# Side-chain replacements in a nanobody against 7,8-dihydroneopterin aldolase

The target is 7,8-dihydroneopterin aldolase from Bacteroidia.

Target sequence: MTTQIRLDKMKFYAYHGVMEQERNVGNHFTVDLTITAPLEAATRTDALEDTINYAEVFAVVKREMDIPSRLLEHVGGRILASLKASFPQITALEVKVSKMSPPFGGDVESAAVILRETYKA

Starting nanobody, numbered sequentially along the chain: QVQLVESGGGSVQAGGSLRLSCAASGSISRFLRIGWYRQAPGKQRELVAAIIVIPTERYADFVKGRFTISRDNAKNTVYLQMNSLKPEDTAVYYCKAAAVGTAISPEYDEYWGQGTQVTVSS

Backbone model:
Amino acid sequence: MTTQIRLDKMKFYAYHGVMEQERNVGNHFTVDLTITAPLEAATRTDALEDTINYAEVFAVVKREMDIPSRLLEHVGGRILASLKASFPQITALEVKVSKMSPPFGGDVESAAVILRETYKA
Amino acid sequence: QVQLVESGGGSVQAGGSLRLSCAASGSISRFLRIGWYRQAPGKQRELVAAIIVIPTERYADFVKGRFTISRDNAKNTVYLQMNSLKPEDTAVYYCKAAAVGTAISPEYDEYWGQGTQVTVSS
Repeated sequence: MTTQIRLDKMKFYAYHGVMEQERNVGNHFTVDLTITAPLEAATRTDALEDTINYAEVFAVVKREMDIPSRLLEHVGGRILASLKASFPQITALEVKVSKMSPPFGGDVESAAVILRETYKA
Repeated sequence: QVQLVESGGGSVQAGGSLRLSCAASGSISRFLRIGWYRQAPGKQRELVAAIIVIPTERYADFVKGRFTISRDNAKNTVYLQMNSLKPEDTAVYYCKAAAVGTAISPEYDEYWGQGTQVTVSS
């Protein structure tokens, strides 16, 4: 049995961007996260290693969002790598990093990247 | 590349204490997870205790408050204090660390020590 855990629309003020003004002024970002893990083992053993705590997940994401990147795919990549490093039982991850009201002259609500990874068990 | 070196293993009578150390060749402040695993003969390797970067400590149920994990960032060392030791704690104890690499494309890396033997006699 595999289980998915979702954290939807985690909100951050962060400084990701190619433009100097973006890195100086900042912007609003959201992160949507889906975590796939074999939580079946946690239900049988009740072992702490087998659990994934929502507050710990958020703190890992926040740590990465507080470190500026030029590209959204780079910060997204760091989020994926950091979550897998923190919670080795993860078998798949999907992250969507959205920059709100992006400053490129188009009339869009947000621009986002979506990254997906799967890991060997 | 980071190297992890365990020390502090040995033989002790049941009820005794040992303190394991895991010295890292680089800064441990970059690690997202550092933990101790053990493997007894004929058994699978199992988690004993871990620290996650948001200073959250995790312990396996079988330690029941007998073991304490800690770290000293200045010394780049992680400790496992083992009290009230039982014969079933006899195993090789391994230090494991996980971090995000510094390459252009971020990927996670895992590092293992070579292990230190703990033997608890009745």

Every structure and outcome here is a computed prediction, and none is measured in an assay.

## Ile52Ser/Val100Phe

The starting nanobody has no reliable pose, so Ile52 in CDR2 and Val100 in CDR3 have no assignable contacts. How does Ile52Ser/Val100Phe affect recognition of the target?

Result: Predicted recognition suffers, and the starting design stays. The mutant is also unplaced, so contacts cannot explain the loss.

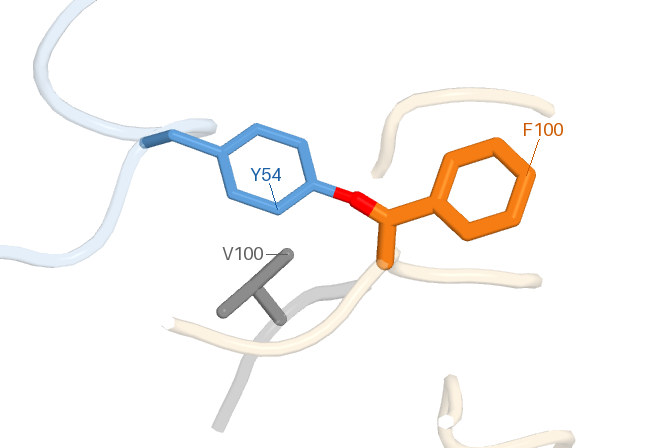
Val100Phe near target Tyr54, the old binder overlaid on the new pose, with the old side chain gray, the new one orange and target residues blue. The close-ups each come from a single predicted structure, whose polar contacts are dashed; some don't hold up in repeat predictions, and the text doesn't count them.

## Pro55Val/Thr56Ser

These CDR2 neighbors likewise have no known partners. Is Pro55Val/Thr56Ser a help, a hindrance, or neither?

Result: A predicted help, and this mutant becomes the best design so far. A credible pose appears, with Val55 resting against the target's Glu56 and Ser56 grazing it. Removing proline may free the loop to fit this helix, though neither replacement is tested alone.

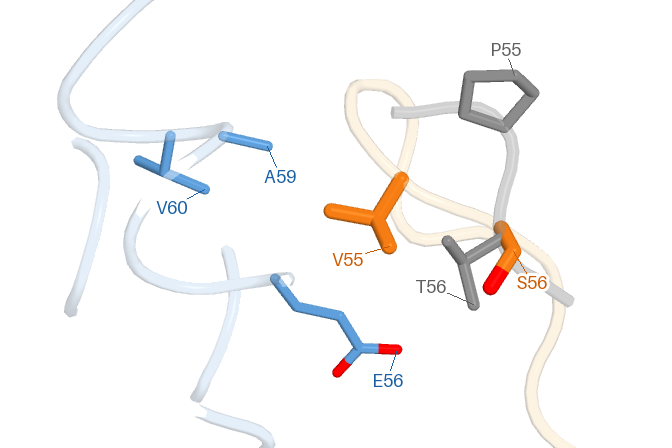
Pro55Val/Thr56Ser with target Glu56, Ala59 and Val60.

## Ser105Ala/Glu107Ala

In CDR3, Ser105 makes no consistent contact and Glu107 just brushes the target's Ala81. Does Ser105Ala/Glu107Ala enhance binding?

Result: No, predicted binding is diminished, and the pose becomes uncertain. Such sparse contacts do not explain the loss; perhaps these polar side chains support the loop's shape.

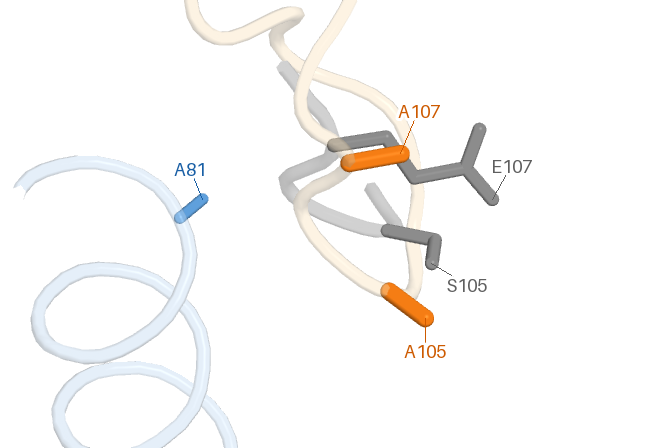
Ser105Ala/Glu107Ala with target Ala81.

## Leu32Lys/Arg58Lys

Leu32 in CDR1 lies against the target's Ser82 and Ala85. Arg58 in CDR2 forms a salt bridge with target Glu56 and a hydrogen bond to the backbone of target Thr51. Does Leu32Lys/Arg58Lys give the target a stronger partner?

Result: No, the prediction is a roughly equivalent one, and neither replacement is kept. Lys32 preserves the packing and adds a salt bridge to target Glu64, while Lys58 retains its bridge but loses the hydrogen bond. Gain and loss may cancel, or both may matter little.

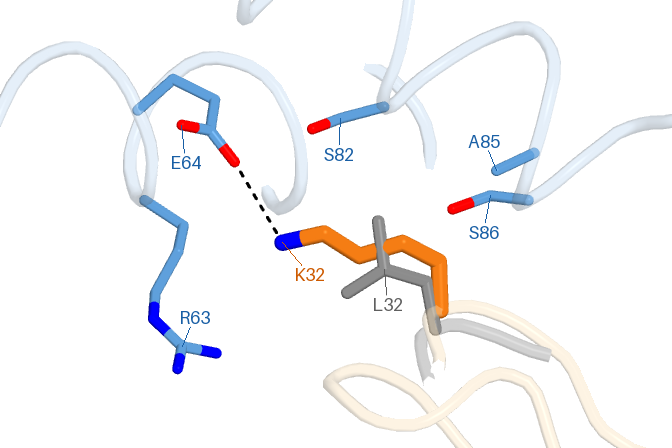
Leu32Lys with target Arg63, Glu64, Ser82, Ala85 and Ser86.

## Lys96Val/Pro106Thr

At the base of CDR3, Lys96 skims the target's Pro88. Further along, Pro106 nestles against target His74, Gly77 and Arg78. Does Lys96Val/Pro106Thr weaken or strengthen binding?

Result: It sharply weakens predicted binding, leaving no dependable pose. Branched, polar threonine may fit poorly so close to the helix, but losing Lys96 could also disturb the loop.

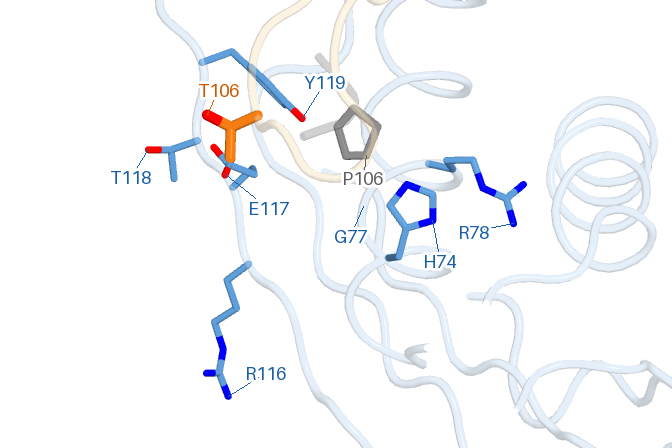
Pro106Thr overlaid on the earlier pose, with target His74, Gly77, Arg78 and Arg116 through Tyr119.

## Pro106Arg/Tyr108Gly

Pro106 still sits on that helix, and nearby Tyr108 leans on the target's Lys84 and Tyr119. Before we order Pro106Arg/Tyr108Gly, should we expect it to hurt binding?

Result: Yes, predicted binding suffers, and the pose is unresolved. Arginine would bring bulk and positive charge beside target Arg78, while glycine gives up an aromatic packing surface. Either could be responsible.

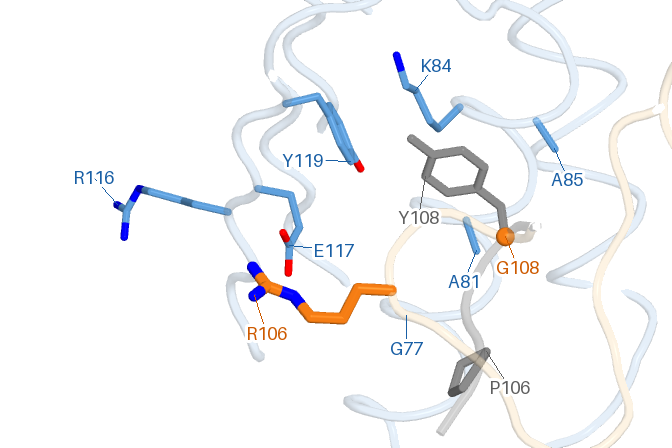
Pro106Arg/Tyr108Gly overlaid on the earlier pose, with target residues including Gly77, Ala81, Lys84 and Tyr119.

## Ser56His/Pro106Arg

The binder's Ser56 lightly touches target Glu56, and Pro106 covers target His74, Gly77 and Arg78. What happens to recognition with Ser56His/Pro106Arg?

Result: Recognition is predicted to suffer, with no trustworthy pose. Arg106 now appears in two weaker mutants, strengthening the suspicion that it suits this site poorly, although His56 could contribute.

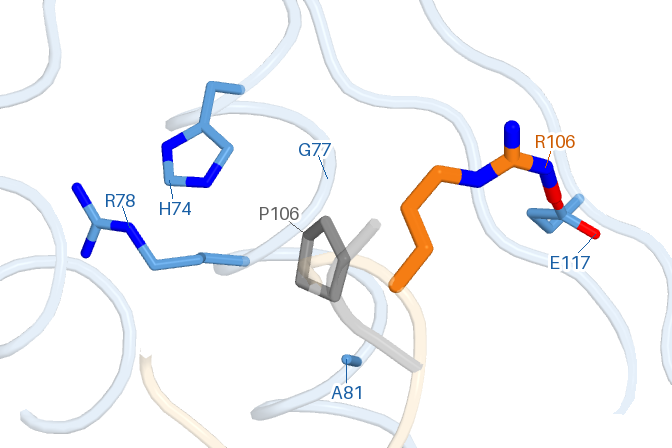
Pro106Arg with target His74, Gly77, Arg78, Ala81 and Glu117.

## Arg33Val/Ala99Tyr/Glu107Phe

Arg33 in CDR1 hydrogen-bonds to the backbone of target Ser86 and packs against that residue and Pro88. In CDR3, Ala99 and Glu107 graze target Ala85 and Ala81, respectively. What is your verdict on Arg33Val/Ala99Tyr/Glu107Phe?

Result: A major hindrance in the prediction, and the mutant cannot be placed reliably. Valine lacks arginine's reach and hydrogen-bond donors, so an anchor is probably lost. The two new rings may also crowd the interface.

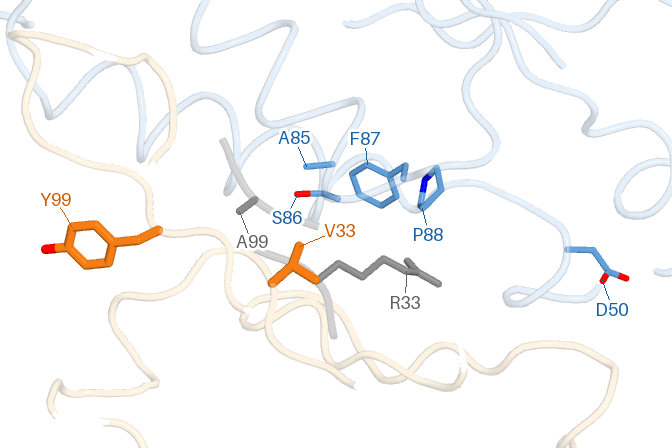
Arg33Val and Ala99Tyr with target Asp50, Ala85, Ser86, Phe87 and Pro88.

## Arg58Asn/Tyr59Gly

Arg58 holds the target's Glu56 and Thr51 backbone, while its CDR2 neighbor Tyr59 scarcely reaches target Glu49. Is binding enhanced by Arg58Asn/Tyr59Gly?

Result: No, predicted binding is greatly diminished, and the pose is in doubt. Unlike the lysine tried earlier, asparagine cannot form a salt bridge, which suggests that charge matters here. Glycine may also loosen the binder's strand.

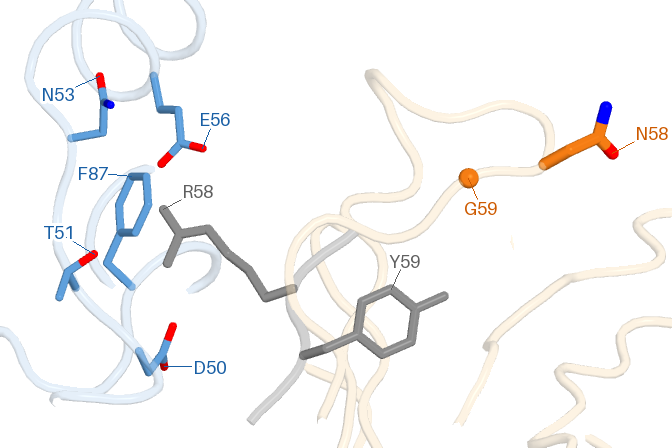
Arg58Asn/Tyr59Gly overlaid on the earlier pose, with target Asp50, Thr51, Asn53, Glu56 and Phe87.

## Ile54Leu/Ile104Asn/Pro106Ala

Ile54 in CDR2 packs against the target's Ala59, Val60 and Arg63. In CDR3, the Ile104 backbone hydrogen-bonds to target His74, and Pro106 rests on His74, Gly77 and Arg78. Does Ile54Leu/Ile104Asn/Pro106Ala make a stronger partner than the best design so far?

Result: Yes, a much stronger predicted partner, and all three replacements carry forward. Leu54 touches only Arg63 and Ala106 only Arg78, while Asn104 keeps the backbone bond and packs against His74 and Arg78.

CDR1 also gains contacts: Arg30 meets target Ile67, the Leu32 backbone bonds to target Arg63, and Arg33 reaches target Ala85. Meanwhile, the binder's Leu32, Ala98 and Val100 leave target Ser82, Ala85 and Ala81, respectively. The whole nanobody seems to settle differently, and no single replacement can take the credit.

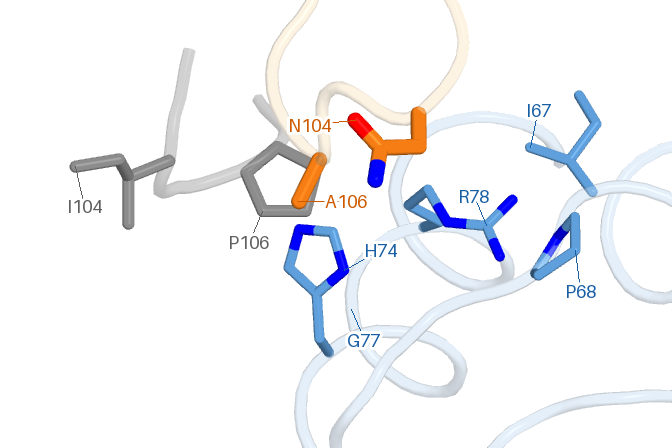
Ile104Asn and Pro106Ala with target Ile67, Pro68, His74, Gly77 and Arg78.

## Leu54Phe/Asn104His/Tyr108Trp

Leu54 contacts the target's Arg63, Asn104 its His74 and Arg78, and Tyr108 now its Ala81 and Ala85. Does Leu54Phe/Asn104His/Tyr108Trp strengthen binding or weaken it?

Result: It greatly weakens predicted binding, even with new hydrogen bonds from His104 and Trp108 to the target backbone at Pro68 and Ala81. Phe54 still meets Arg63, but His104 leaves Arg78. The binder's Leu32 and Val53 lose their backbone bonds to Arg63, although its Phe31 gains one, and Arg33 leaves target Ala85. The larger side chains may push the loops out of register.

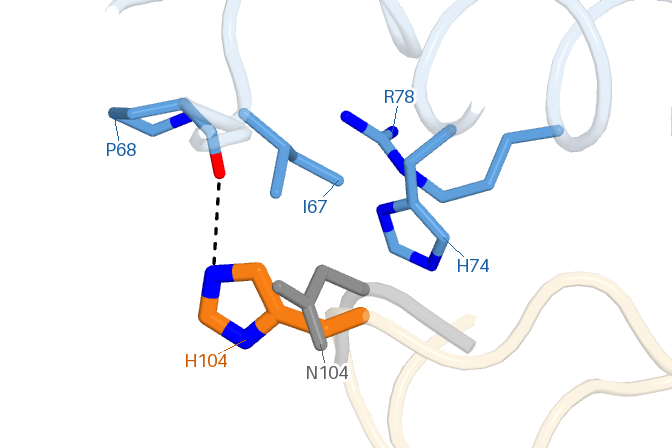
Asn104His with target Ile67, Pro68, His74 and Arg78.

## Asn104Asp/Ala106Tyr

Asn104 sits against the target's His74 and Arg78, and Ala106 shares Arg78. Would Asn104Asp/Ala106Tyr hurt binding?

Result: Yes, predicted binding suffers badly, and no convincing pose remains. Aspartate might seem a good match for Arg78, but any attraction fails to rescue this pair. Tyrosine is probably too large at 106, consistent with the threonine and arginine mutants.

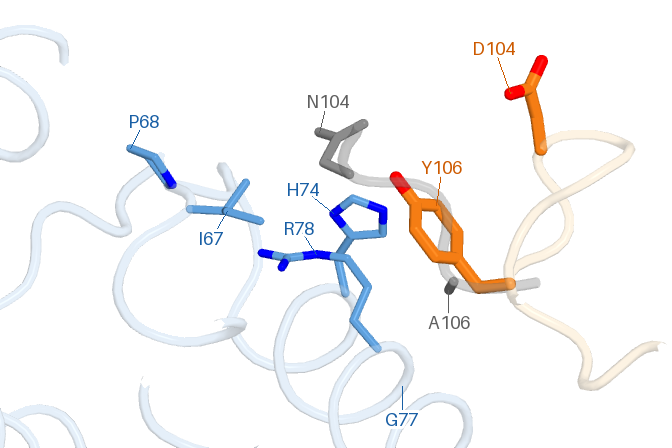
Asn104Asp/Ala106Tyr with target Ile67, Pro68, His74, Gly77 and Arg78.

## Ser105Lys/Tyr108Asp

Ser105 brushes the target's Arg78, and Tyr108 covers its Ala81 and Ala85. How does recognition respond to Ser105Lys/Tyr108Asp?

Result: Predicted recognition suffers severely, and the placement is unreliable. Lysine may be repelled by Arg78, while aspartate would put a charge on a nonpolar patch that a ring can cover.

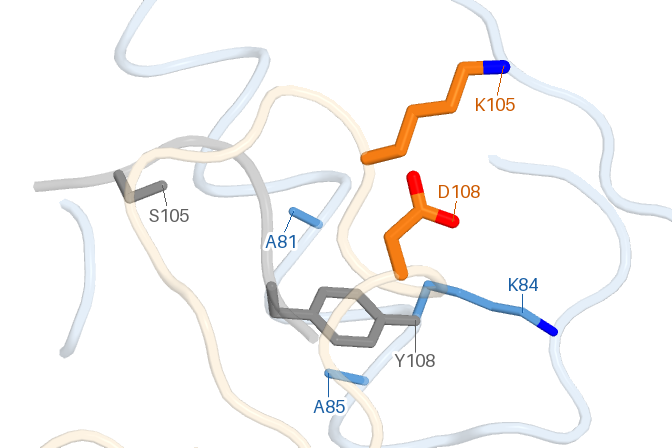
Ser105Lys/Tyr108Asp overlaid on the earlier pose, with target Ala81, Lys84 and Ala85.

## Arg58Lys/Tyr108Phe

Arg58 pairs with the target's Glu56, and Tyr108 lies over its Ala81 and Ala85. Would you call Arg58Lys/Tyr108Phe a help, a hindrance, or neither?

Result: A predicted help, giving a new best design so far. Lys58 keeps the salt bridge, and Phe108 extends its packing to target Lys84. Ala106 picks up target Gly77, while Asn104 releases Arg78. Without the hydroxyl, the ring may sit more comfortably on the alanines and the lysine's carbon chain. Arg58Lys appeared earlier in a neutral pair, which hints at Phe108 as the cause without isolating it.

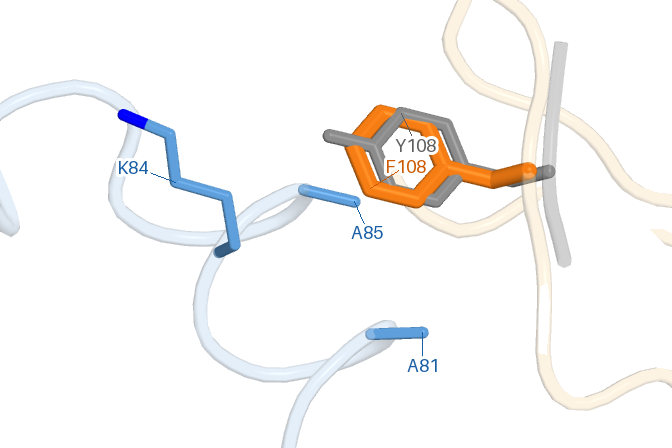
Tyr108Phe with target Ala81, Lys84 and Ala85.

## Leu32Arg/Val53Leu/Lys58Tyr

The backbones of Leu32 and CDR2's Val53 both hydrogen-bond to the target's Arg63. Leu32 also packs against target Ala85, and Lys58 pairs with target Glu56. Does Leu32Arg/Val53Leu/Lys58Tyr enhance binding?

Result: No, predicted binding drops steeply and the pose becomes uncertain, so these replacements are discarded. Tyrosine, like asparagine, cannot supply the salt bridge at 58. Larger side chains at 32 and 53 might also disturb the bonds to Arg63, though Lys32 was tolerated in an earlier design.

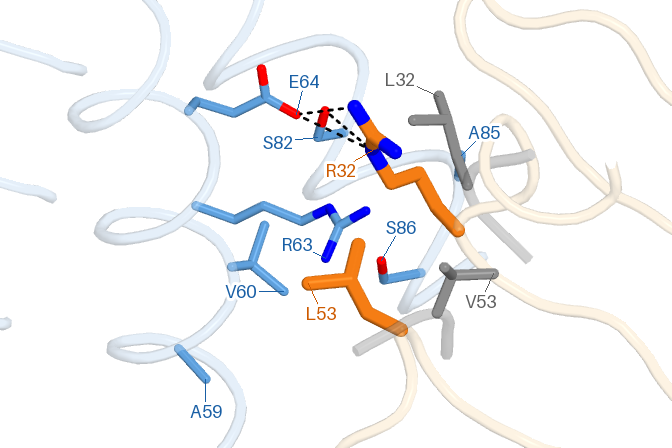
Leu32Arg/Val53Leu with target residues including Val60, Arg63, Glu64 and Ala85.

## What this target wants from a binder

The best design overall carries Ile54Leu/Pro55Val/Thr56Ser/Arg58Lys/Ile104Asn/Pro106Ala/Tyr108Phe. It has a confidently modelled interface and far better predicted binding than the starting nanobody.

Final sequence: QVQLVESGGGSVQAGGSLRLSCAASGSISRFLRIGWYRQAPGKQRELVAAIIVLVSEKYADFVKGRFTISRDNAKNTVYLQMNSLKPEDTAVYYCKAAAVGTANSAEFDEYWGQGTQVTVSS

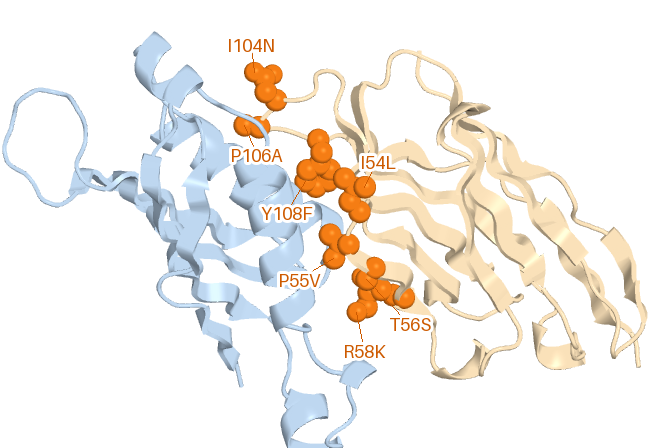
The final complex, with the target pale blue, the binder pale orange and side chains that differ from the start as orange spheres.

The predictions favor a binder that lies across the target's helices with all three CDRs, though the grouped replacements make each position's preference an inference.

In CDR2, they favor a positive side chain at 58 to pair with target Glu56, and a small serine at 56 to hydrogen-bond to it. Moderate aliphatic side chains do the packing: Val55 on target Glu56, Ala59 and Val60, Leu54 on Arg63, and Ile52 on Ser86 and Phe87.

In CDR1, they favor long, basic side chains, with Arg33 bonding to the target's Ser86 backbone and Arg30 pairing with its Glu64. The backbones of binder Leu32 and Val53 hold target Arg63. In CDR3, they favor neutral, polar Asn104 at target His74, tiny Ala106 against Gly77 and Arg78, and a plain phenyl ring at 108 over Ala81, Lys84 and Ala85.

The predictions argue against losing the charge at 33 or 58, adding bulk at 106, removing the ring at 108, enlarging several contact residues together, or placing positive charges in CDR3 beside target Arg78. Like charges remain close in the final model, with binder Arg30 near target Arg63 and Arg78 and framework Asp61 near target Glu49, and whether relieving them would help is untested.